The target is a thiol-disulfide isomerase or thioredoxin from Bacillaceae.

Target sequence: MTTNNRIESKDSFEETIQTEAPVAVEFSAGWCPDCRRLDMFIDDVLNRFDSVPFHKIDTEQLPDITSEQEVMGIPSILVFQNGEKIGHLHSADAKTPGQVSDFFSKYY

Starting binder sequence: GEYEDEDEYRYYRVFGVYEDENGIHSFEIPMYGILWTLRDVRRHMRWYRRMYRRAKGVDVEFEVIRVPQ

The two are predicted to dock like this:
């Protein structure tokens, strides 16, 4: 149920990011208080847009993807289109609903 | 300061330093405004060390400062 938006393998990640519609992926870890804070408000932000395909990666589970995508802080939100990263919200800029909303407005 | 409970929530600042072919670099882990346990701070430092190793091939050294109050 809650895991249907989770990416748990490299193959699933590669398949998920291939769409023409931009796809957002959160990189996070369960022990991270900043990540838990983002999780508390992310649904409200997502509801401000018509449709944001949104997935999560546990960086402890998929460290290779995390490093390949140059995620150098958590939480981070990346946006992909046709298999390419087109947006990257660094953890220092992912602290408030307004920051995340402003970021999504570039793509949605 | 004279006692340390790893599971007590406190404010911390954490700074990382590493060296690469372009010189010495430093950064602060963006944790301000949120209470952390020292146990989770250490998990966060291990996460950064691992990611910098994997992504940049460098070893990060950390300094942890407990913010008074």

All structures here were computed rather than measured, so every effect on binding should be read as a prediction.

## Trial 1: Position 51

The mutation p.Met51Ala shortened a residue of the binder's helix that lay against target Pro63, Thr66 and Ser67. The modelled interaction became much weaker, and the starting design remained the parent sequence, the best so far and the basis for the next trial. The variant had no reliable placement on the target, probably because alanine could not fill the space methionine had occupied.

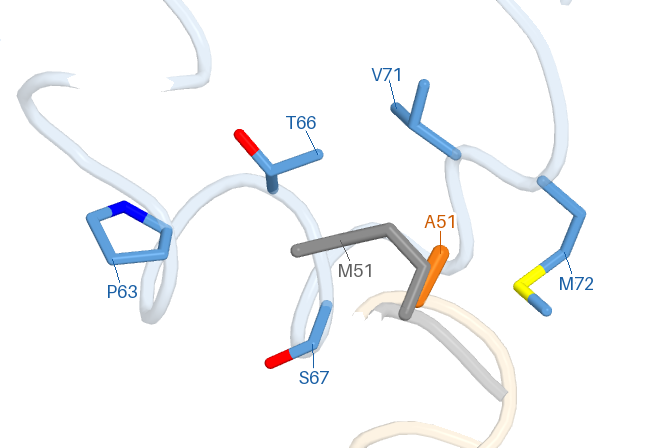
Close-up of p.Met51Ala overlaid on the parent pose, with the old side chain gray, the new one orange, and target Pro63, Thr66, Ser67, Val71 and Met72 blue. Throughout, dashed lines are the polar contacts of just the one model drawn; the text follows the consensus of the predictions, so the two can differ.

## Trial 2: Position 50

On the same helix, p.Arg50Asn replaced an arginine that formed a salt bridge with target Glu60. Predicted binding hardly changed, and the parent sequence was kept. Asn50 found no lasting partner, while binder Trp36 lost target Trp31 and Cys32, and binder Met51 lost target Pro63. The bridge apparently contributed little, as is common when water competes for charged groups.

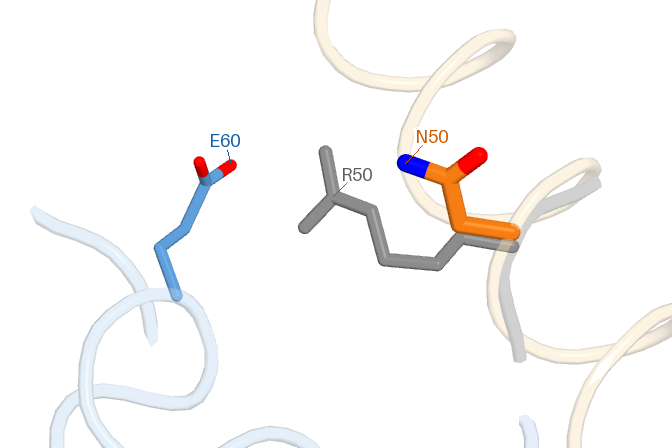
The p.Arg50Asn site beside target Glu60.

## Trial 3: Positions 35 and 54

In p.Leu35Pro + p.Arg54Lys, the loop leucine had only grazed target Pro33, whereas the helical arginine had contacted target Pro63, Asp64 and Ser67, forming a salt bridge with Asp64. The pair greatly weakened the modelled interaction and was dropped. No dependable binding pose emerged. Proline may have distorted the loop, or lysine may have lacked arginine's reach.

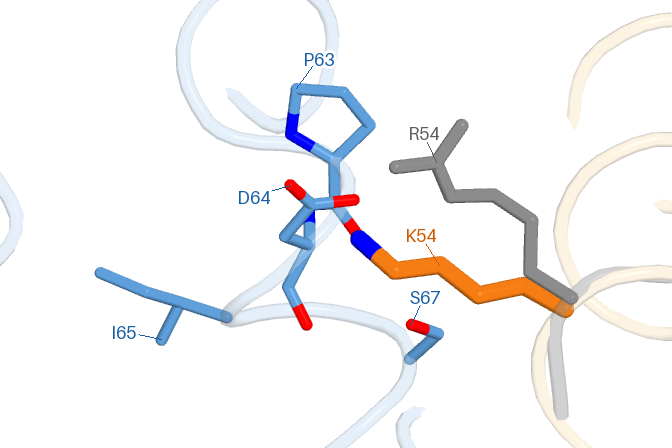
An overlay of p.Arg54Lys on the parent pose, near target Pro63, Asp64, Ile65 and Ser67.

## Trial 4: Position 40

The mutation p.Asp40His changed a helical residue that just brushed target Trp31. A much weaker modelled interaction followed, so aspartate stayed. The variant could not be placed with confidence. Losing so faint a contact hardly explains this, though the rigid histidine ring may have fitted poorly.

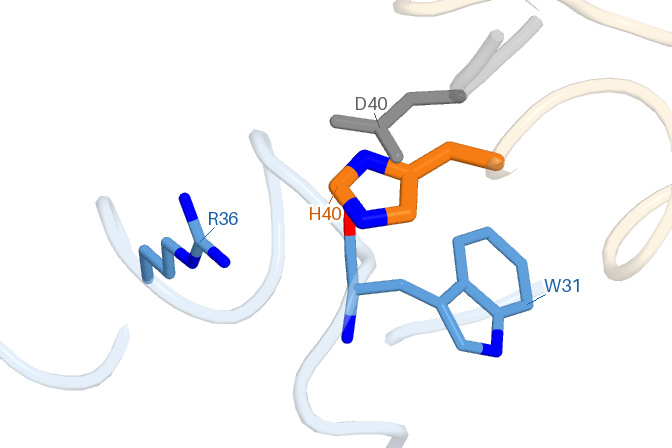
The p.Asp40His site with target Trp31 and Arg36.

## Trial 5: Position 44

With p.His44Leu, an aliphatic side chain replaced a helical histidine resting on target Trp31. The modelled interaction grew much stronger, and this variant became the parent sequence. Leu44 kept the Trp31 contact and also reached target Ile74, although binder Trp36 no longer met Trp31. A medium-sized hydrophobic residue probably suited these nonpolar neighbours better than a polar ring, which is costly to strip of water.

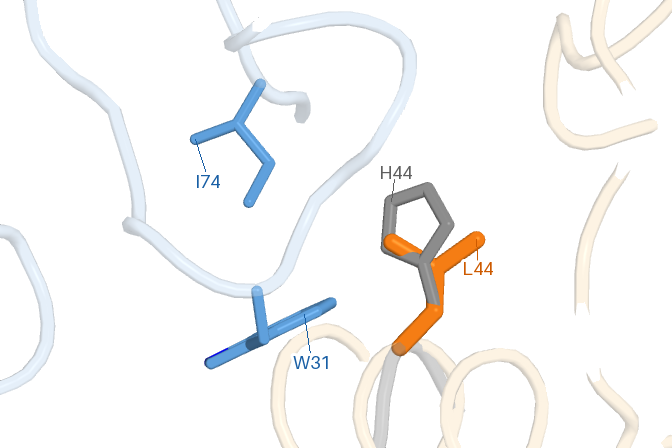
The p.His44Leu site with target Trp31 and Ile74.

## Trial 6: Positions 34 and 43

The pair p.Ile34Val + p.Arg43Lys altered a loop residue touching target Pro33, Asp34 and Arg37 and a helical residue lying on target Trp31. The modelled interaction stayed about as strong, and neither mutation was kept. Val34 lost only Arg37, Lys43 still met Trp31, and binder Trp36 regained its contact with Trp31. These conservative changes seem to have preserved most of the packing.

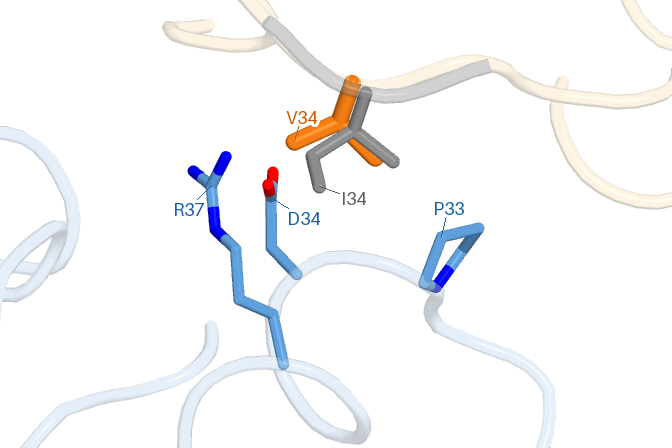
The p.Ile34Val site with target Pro33, Asp34 and Arg37.

## Trial 7: Positions 50 and 51

Before p.Arg50Lys + p.Met51Tyr, the arginine paired with target Glu60, and the methionine sat against target Pro63, Thr66, Ser67 and Met72. The modelled interaction weakened sharply, leaving the parent sequence unchanged. No convincing complex was predicted. Since position 50 had tolerated asparagine, the bulky tyrosine was the likelier cause, although it was not tested alone.

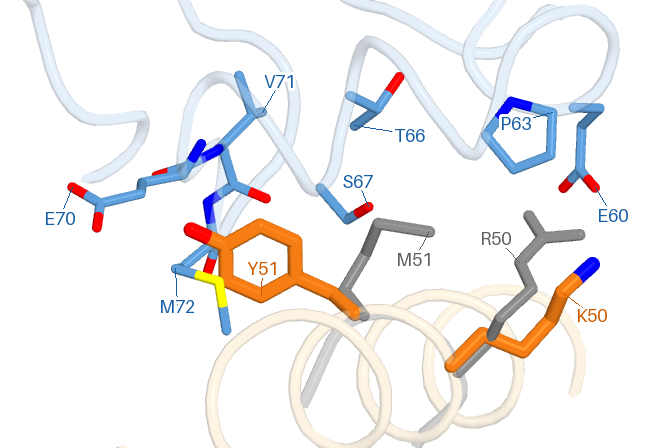
An overlay of p.Arg50Lys + p.Met51Tyr on the parent pose, with target residues including Glu60, Pro63, Thr66, Ser67 and Met72.

## Trial 8: Positions 44 and 50

The mutations p.Leu44Phe + p.Arg50Gln replaced the leucine on target Trp31 and Ile74 and the arginine bridging to target Glu60. Predicted binding was far weaker, and both were discarded. Phe44 kept leucine's partners and added target Cys32, which binder Trp36 lost, while Gln50 made no stable contact. The larger ring may have crowded Trp36, though its effect cannot be separated from that of the glutamine.

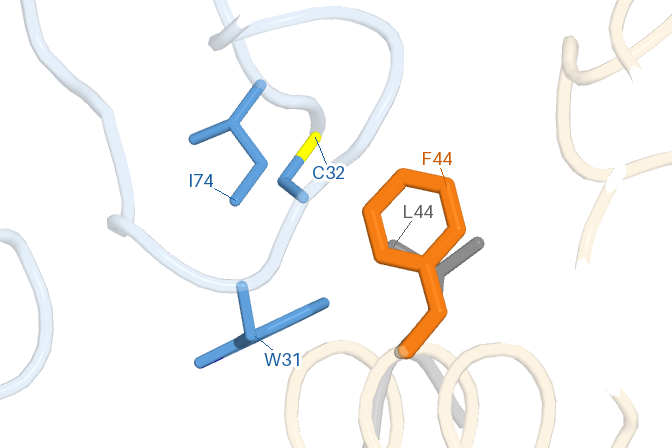
The p.Leu44Phe site with target Trp31, Cys32 and Ile74.

## Trial 9: Positions 36 and 47

Two binder tryptophans changed in p.Trp36Leu + p.Trp47Glu. Trp36, in a loop, had covered target Cys32 and Pro33. Trp47, on the helix, had nestled among target Trp31, Thr59, Val71, Met72, Gly73 and Ile74, with a hydrogen bond to Thr59. The modelled interaction became much weaker, so both tryptophans stayed. The binder's placement was uncertain, plausibly because aromatic packing was lost and a charge faced a largely nonpolar site.

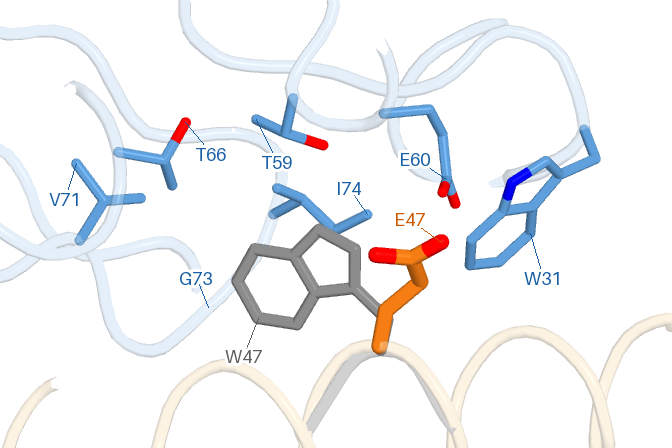
An overlay of p.Trp47Glu on the parent pose, with target residues including Trp31, Thr59, Val71 and Ile74.

## Trial 10: Position 47

The single mutation p.Trp47Phe changed the same helical tryptophan, set among target Trp31, Thr59 and the loop from Val71 to Ile74. It left the modelled interaction far weaker and was not kept. No reliable pose was found. An aromatic ring alone was apparently insufficient: phenylalanine is smaller and lacks the indole NH that can donate a hydrogen bond.

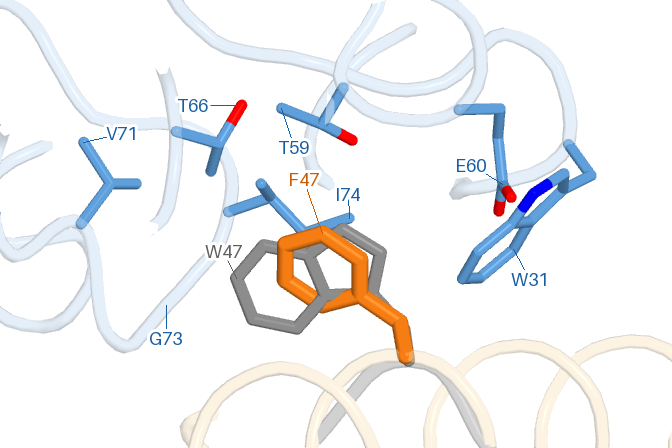
An overlay of p.Trp47Phe on the parent pose, with target residues including Trp31, Thr59, Gly73 and Ile74.

## Trial 11: Position 31

In a binder loop, p.Met31Ile replaced a residue in glancing contact with target Asp34 and Lys95. The modelled interaction strengthened, and Ile31 joined Leu44 in the parent sequence. Ile31 only skimmed Asp34, and binder Ile34 lost target Pro33, so the contacts did not explain the gain. The branched side chain may have steadied the loop.

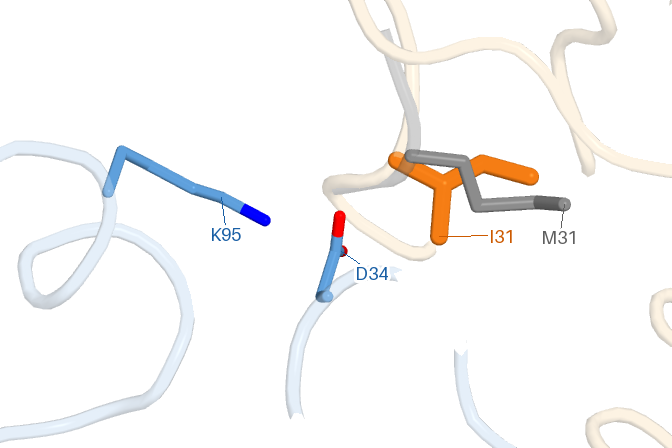
The p.Met31Ile site with target Asp34 and Lys95.

## Trial 12: Positions 43 and 54

The pair p.Arg43Met + p.Arg54Phe exchanged two helical arginines. The first had rested on target Trp31, and the second had touched target Pro63 and Ser67 while bridging to Asp64. The modelled interaction got weaker, and the pair was set aside.

Met43 still met Trp31, but Phe54 merely grazed Ser67. Binder Tyr32 gained contacts with target Asp34, Arg37 and Lys95, while binder Pro30 lost its backbone hydrogen bond to Lys95, and binder Ile34 and Leu44 lost target Arg37 and Ile74, respectively. Removing the Asp64 bridge may have let the binder shift, though neither mutation was isolated.

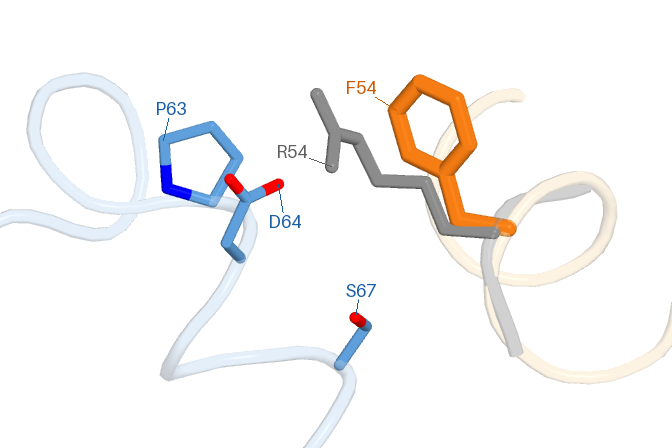
The p.Arg54Phe site with target Pro63, Asp64 and Ser67.

## Trial 13: Positions 34 and 40

In p.Ile34Thr + p.Asp40Gln, the loop isoleucine had leaned on target Arg37, and the helical aspartate had scarcely reached target Trp31, Pro33 and Arg36. A stronger modelled interaction resulted, and both mutations entered the parent sequence.

Thr34 lay against target Pro33 and Asp34 and hydrogen-bonded to Asp34 and Arg37. Gln40 touched Pro33 and hydrogen-bonded to the backbone of target Trp31. The salt bridge to target Glu60 passed from binder Arg50, now against target Pro63, to binder Arg43. The new hydrogen bonds probably helped, but neither mutation can be credited alone.

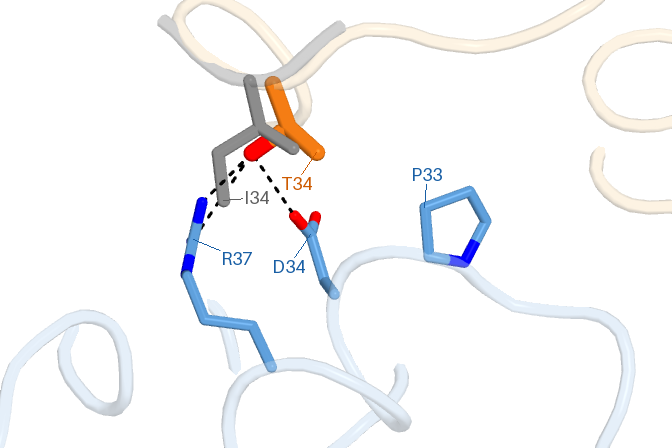
The p.Ile34Thr site with target Pro33, Asp34 and Arg37.

## Trial 14: Position 44

The mutation p.Leu44Trp put an indole ring where leucine had met target Trp31 and Ile74. The modelled interaction weakened greatly, so leucine was retained. The variant had no well-defined position on the target. Together with the earlier phenylalanine variant, this suggested a hydrophobic site with limited room.

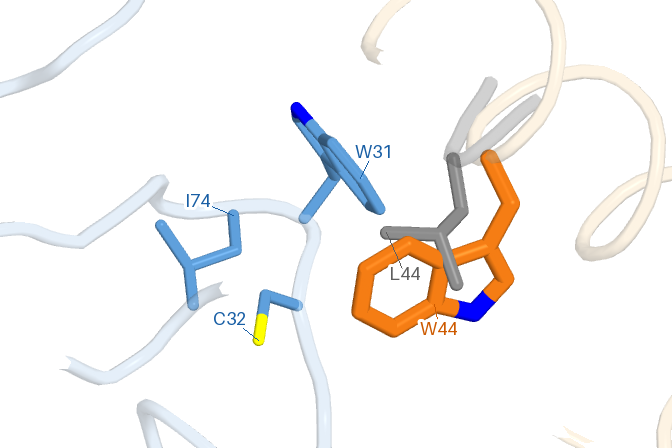
The p.Leu44Trp site with target Trp31, Cys32 and Ile74.

## Trial 15: Position 43

On its own, p.Arg43Lys replaced the arginine that now both lay on target Trp31 and paired with target Glu60. The modelled interaction was essentially unchanged, and the parent sequence stood. Lys43 kept the packing without the salt bridge, and binder Trp36 picked up Trp31. The bridge was apparently dispensable, or the added packing made up for it.

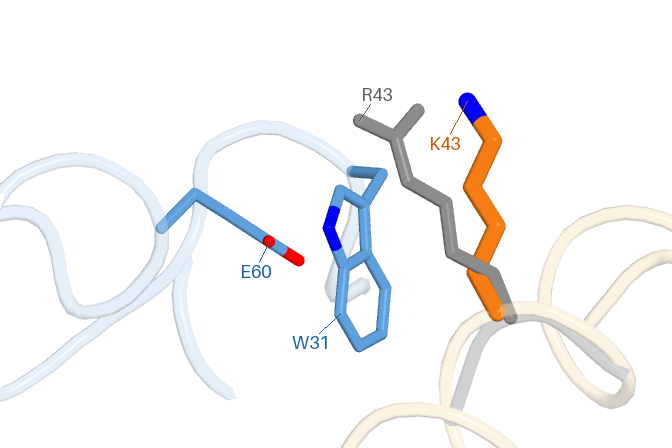
The p.Arg43Lys site with target Trp31 and Glu60.

## Trial 16: Position 30

The loop proline changed by p.Pro30Tyr had rested on target Ala92 and made a backbone hydrogen bond to target Lys95. Predicted binding weakened, and proline stayed. Tyr30 preserved that bond but lay against Lys95 instead of Ala92, and binder Arg50 lost target Pro63. Proline's compact ring may have fitted Ala92 better while restraining the loop.

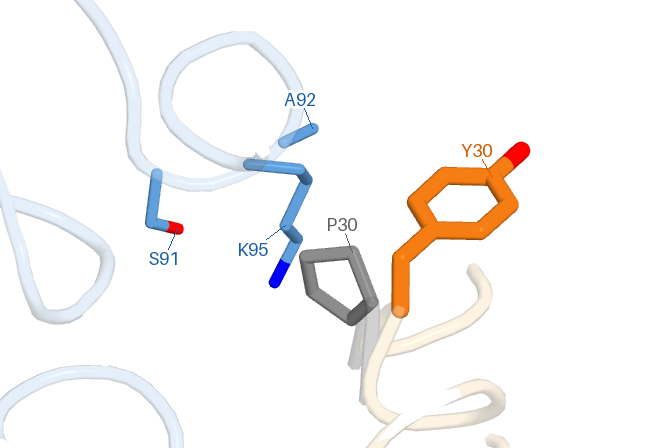
The p.Pro30Tyr site with target Ser91, Ala92 and Lys95.

## Trial 17: Position 50

With p.Arg50Ile, a branched hydrophobic residue replaced the helical arginine touching target Pro63. This made little difference to the modelled interaction and was not carried forward. Ile50 had no persistent target contact. As with asparagine, the result suggested that this position contributed little.

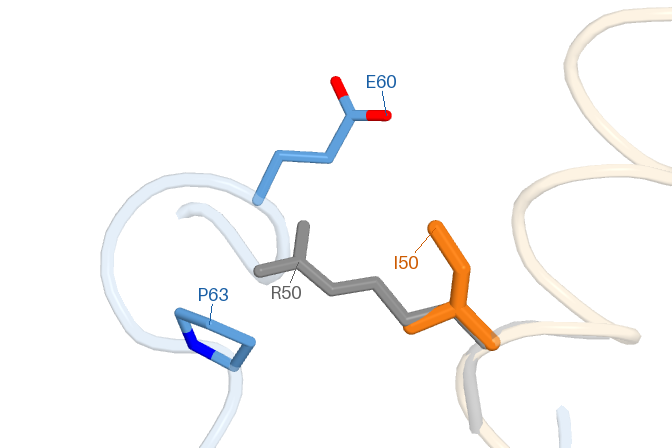
The p.Arg50Ile site with target Glu60 and Pro63.

## Trial 18: Positions 43 and 51

The pair p.Arg43Lys + p.Met51Asp changed the arginine contacting target Trp31 and Glu60 and the methionine against target Pro63, Thr66, Ser67 and Met72. The modelled interaction became far weaker, and the pair was rejected. No trustworthy pose emerged. Because p.Arg43Lys alone had been neutral in the same parent sequence, the likely cause was Asp51, a short, charged residue in a site that seemed to need nonpolar packing.

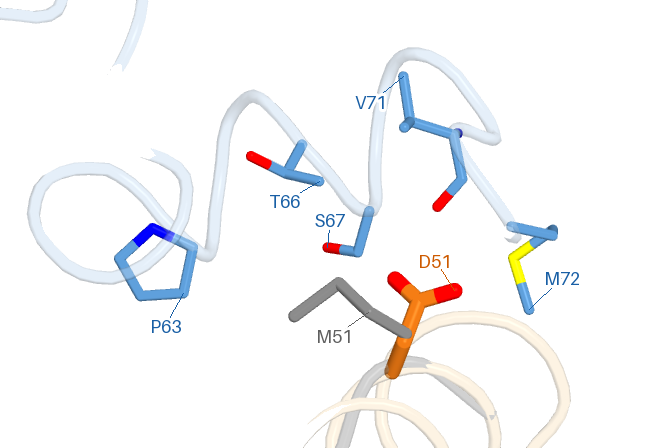
An overlay of p.Met51Asp on the parent pose, near target Pro63, Thr66, Ser67, Val71 and Met72.

## The resulting design

The best design came from trial 13 and carried p.Met31Ile + p.Ile34Thr + p.Asp40Gln + p.His44Leu. Its modelled interaction was much stronger than that of the starting binder, and its interface was predicted with confidence.

Final binder sequence: GEYEDEDEYRYYRVFGVYEDENGIHSFEIPIYGTLWTLRQVRRLMRWYRRMYRRAKGVDVEFEVIRVPQ

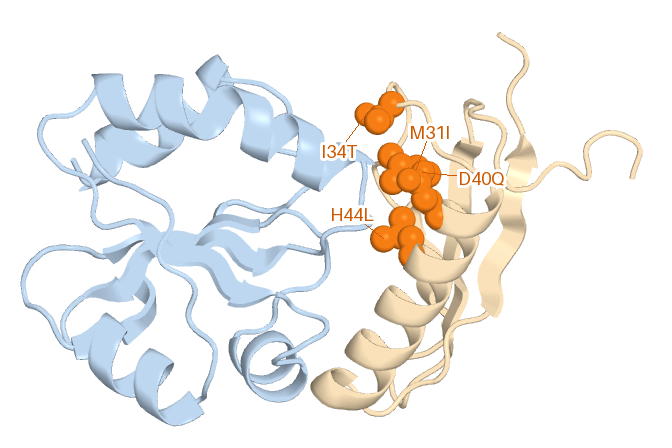
The whole final complex, with the target pale blue, the binder pale orange and the side chains that differ from the start as orange spheres.

The predictions favored a hydrophobic core on the binder's helix: tryptophan at 47 against target Trp31, Thr59 and Val71 to Ile74, a medium-sized leucine at 44 against target Trp31 and Ile74, and a long, flexible methionine at 51 against target Pro63, Thr66, Ser67 and Met72. Binder Tyr48, Tyr52 and Ala55 also met target Met72 but were never varied.

Around this core, the favored design had Pro30 on target Ala92, Trp36 over target Cys32 to Asp34, and Arg54 paired with target Asp64, although Trp36 and Arg54 were only changed alongside other residues. The neutral hydrogen-bonding residues Thr34 and Gln40 were favored together along target Trp31 to Arg37, and Ile31 helped for reasons the contacts did not reveal. Binder position 43 accepted lysine and position 50 accepted asparagine or isoleucine, so a salt bridge to target Glu60 appeared optional.

The predictions argued against replacing Trp47, even with phenylalanine, and against large aromatics at 44, histidine at 40, tyrosine at 30, and small or acidic residues at 51. Paired mutations also cast doubt on tyrosine at 51, proline at 35, and lysine or phenylalanine at 54.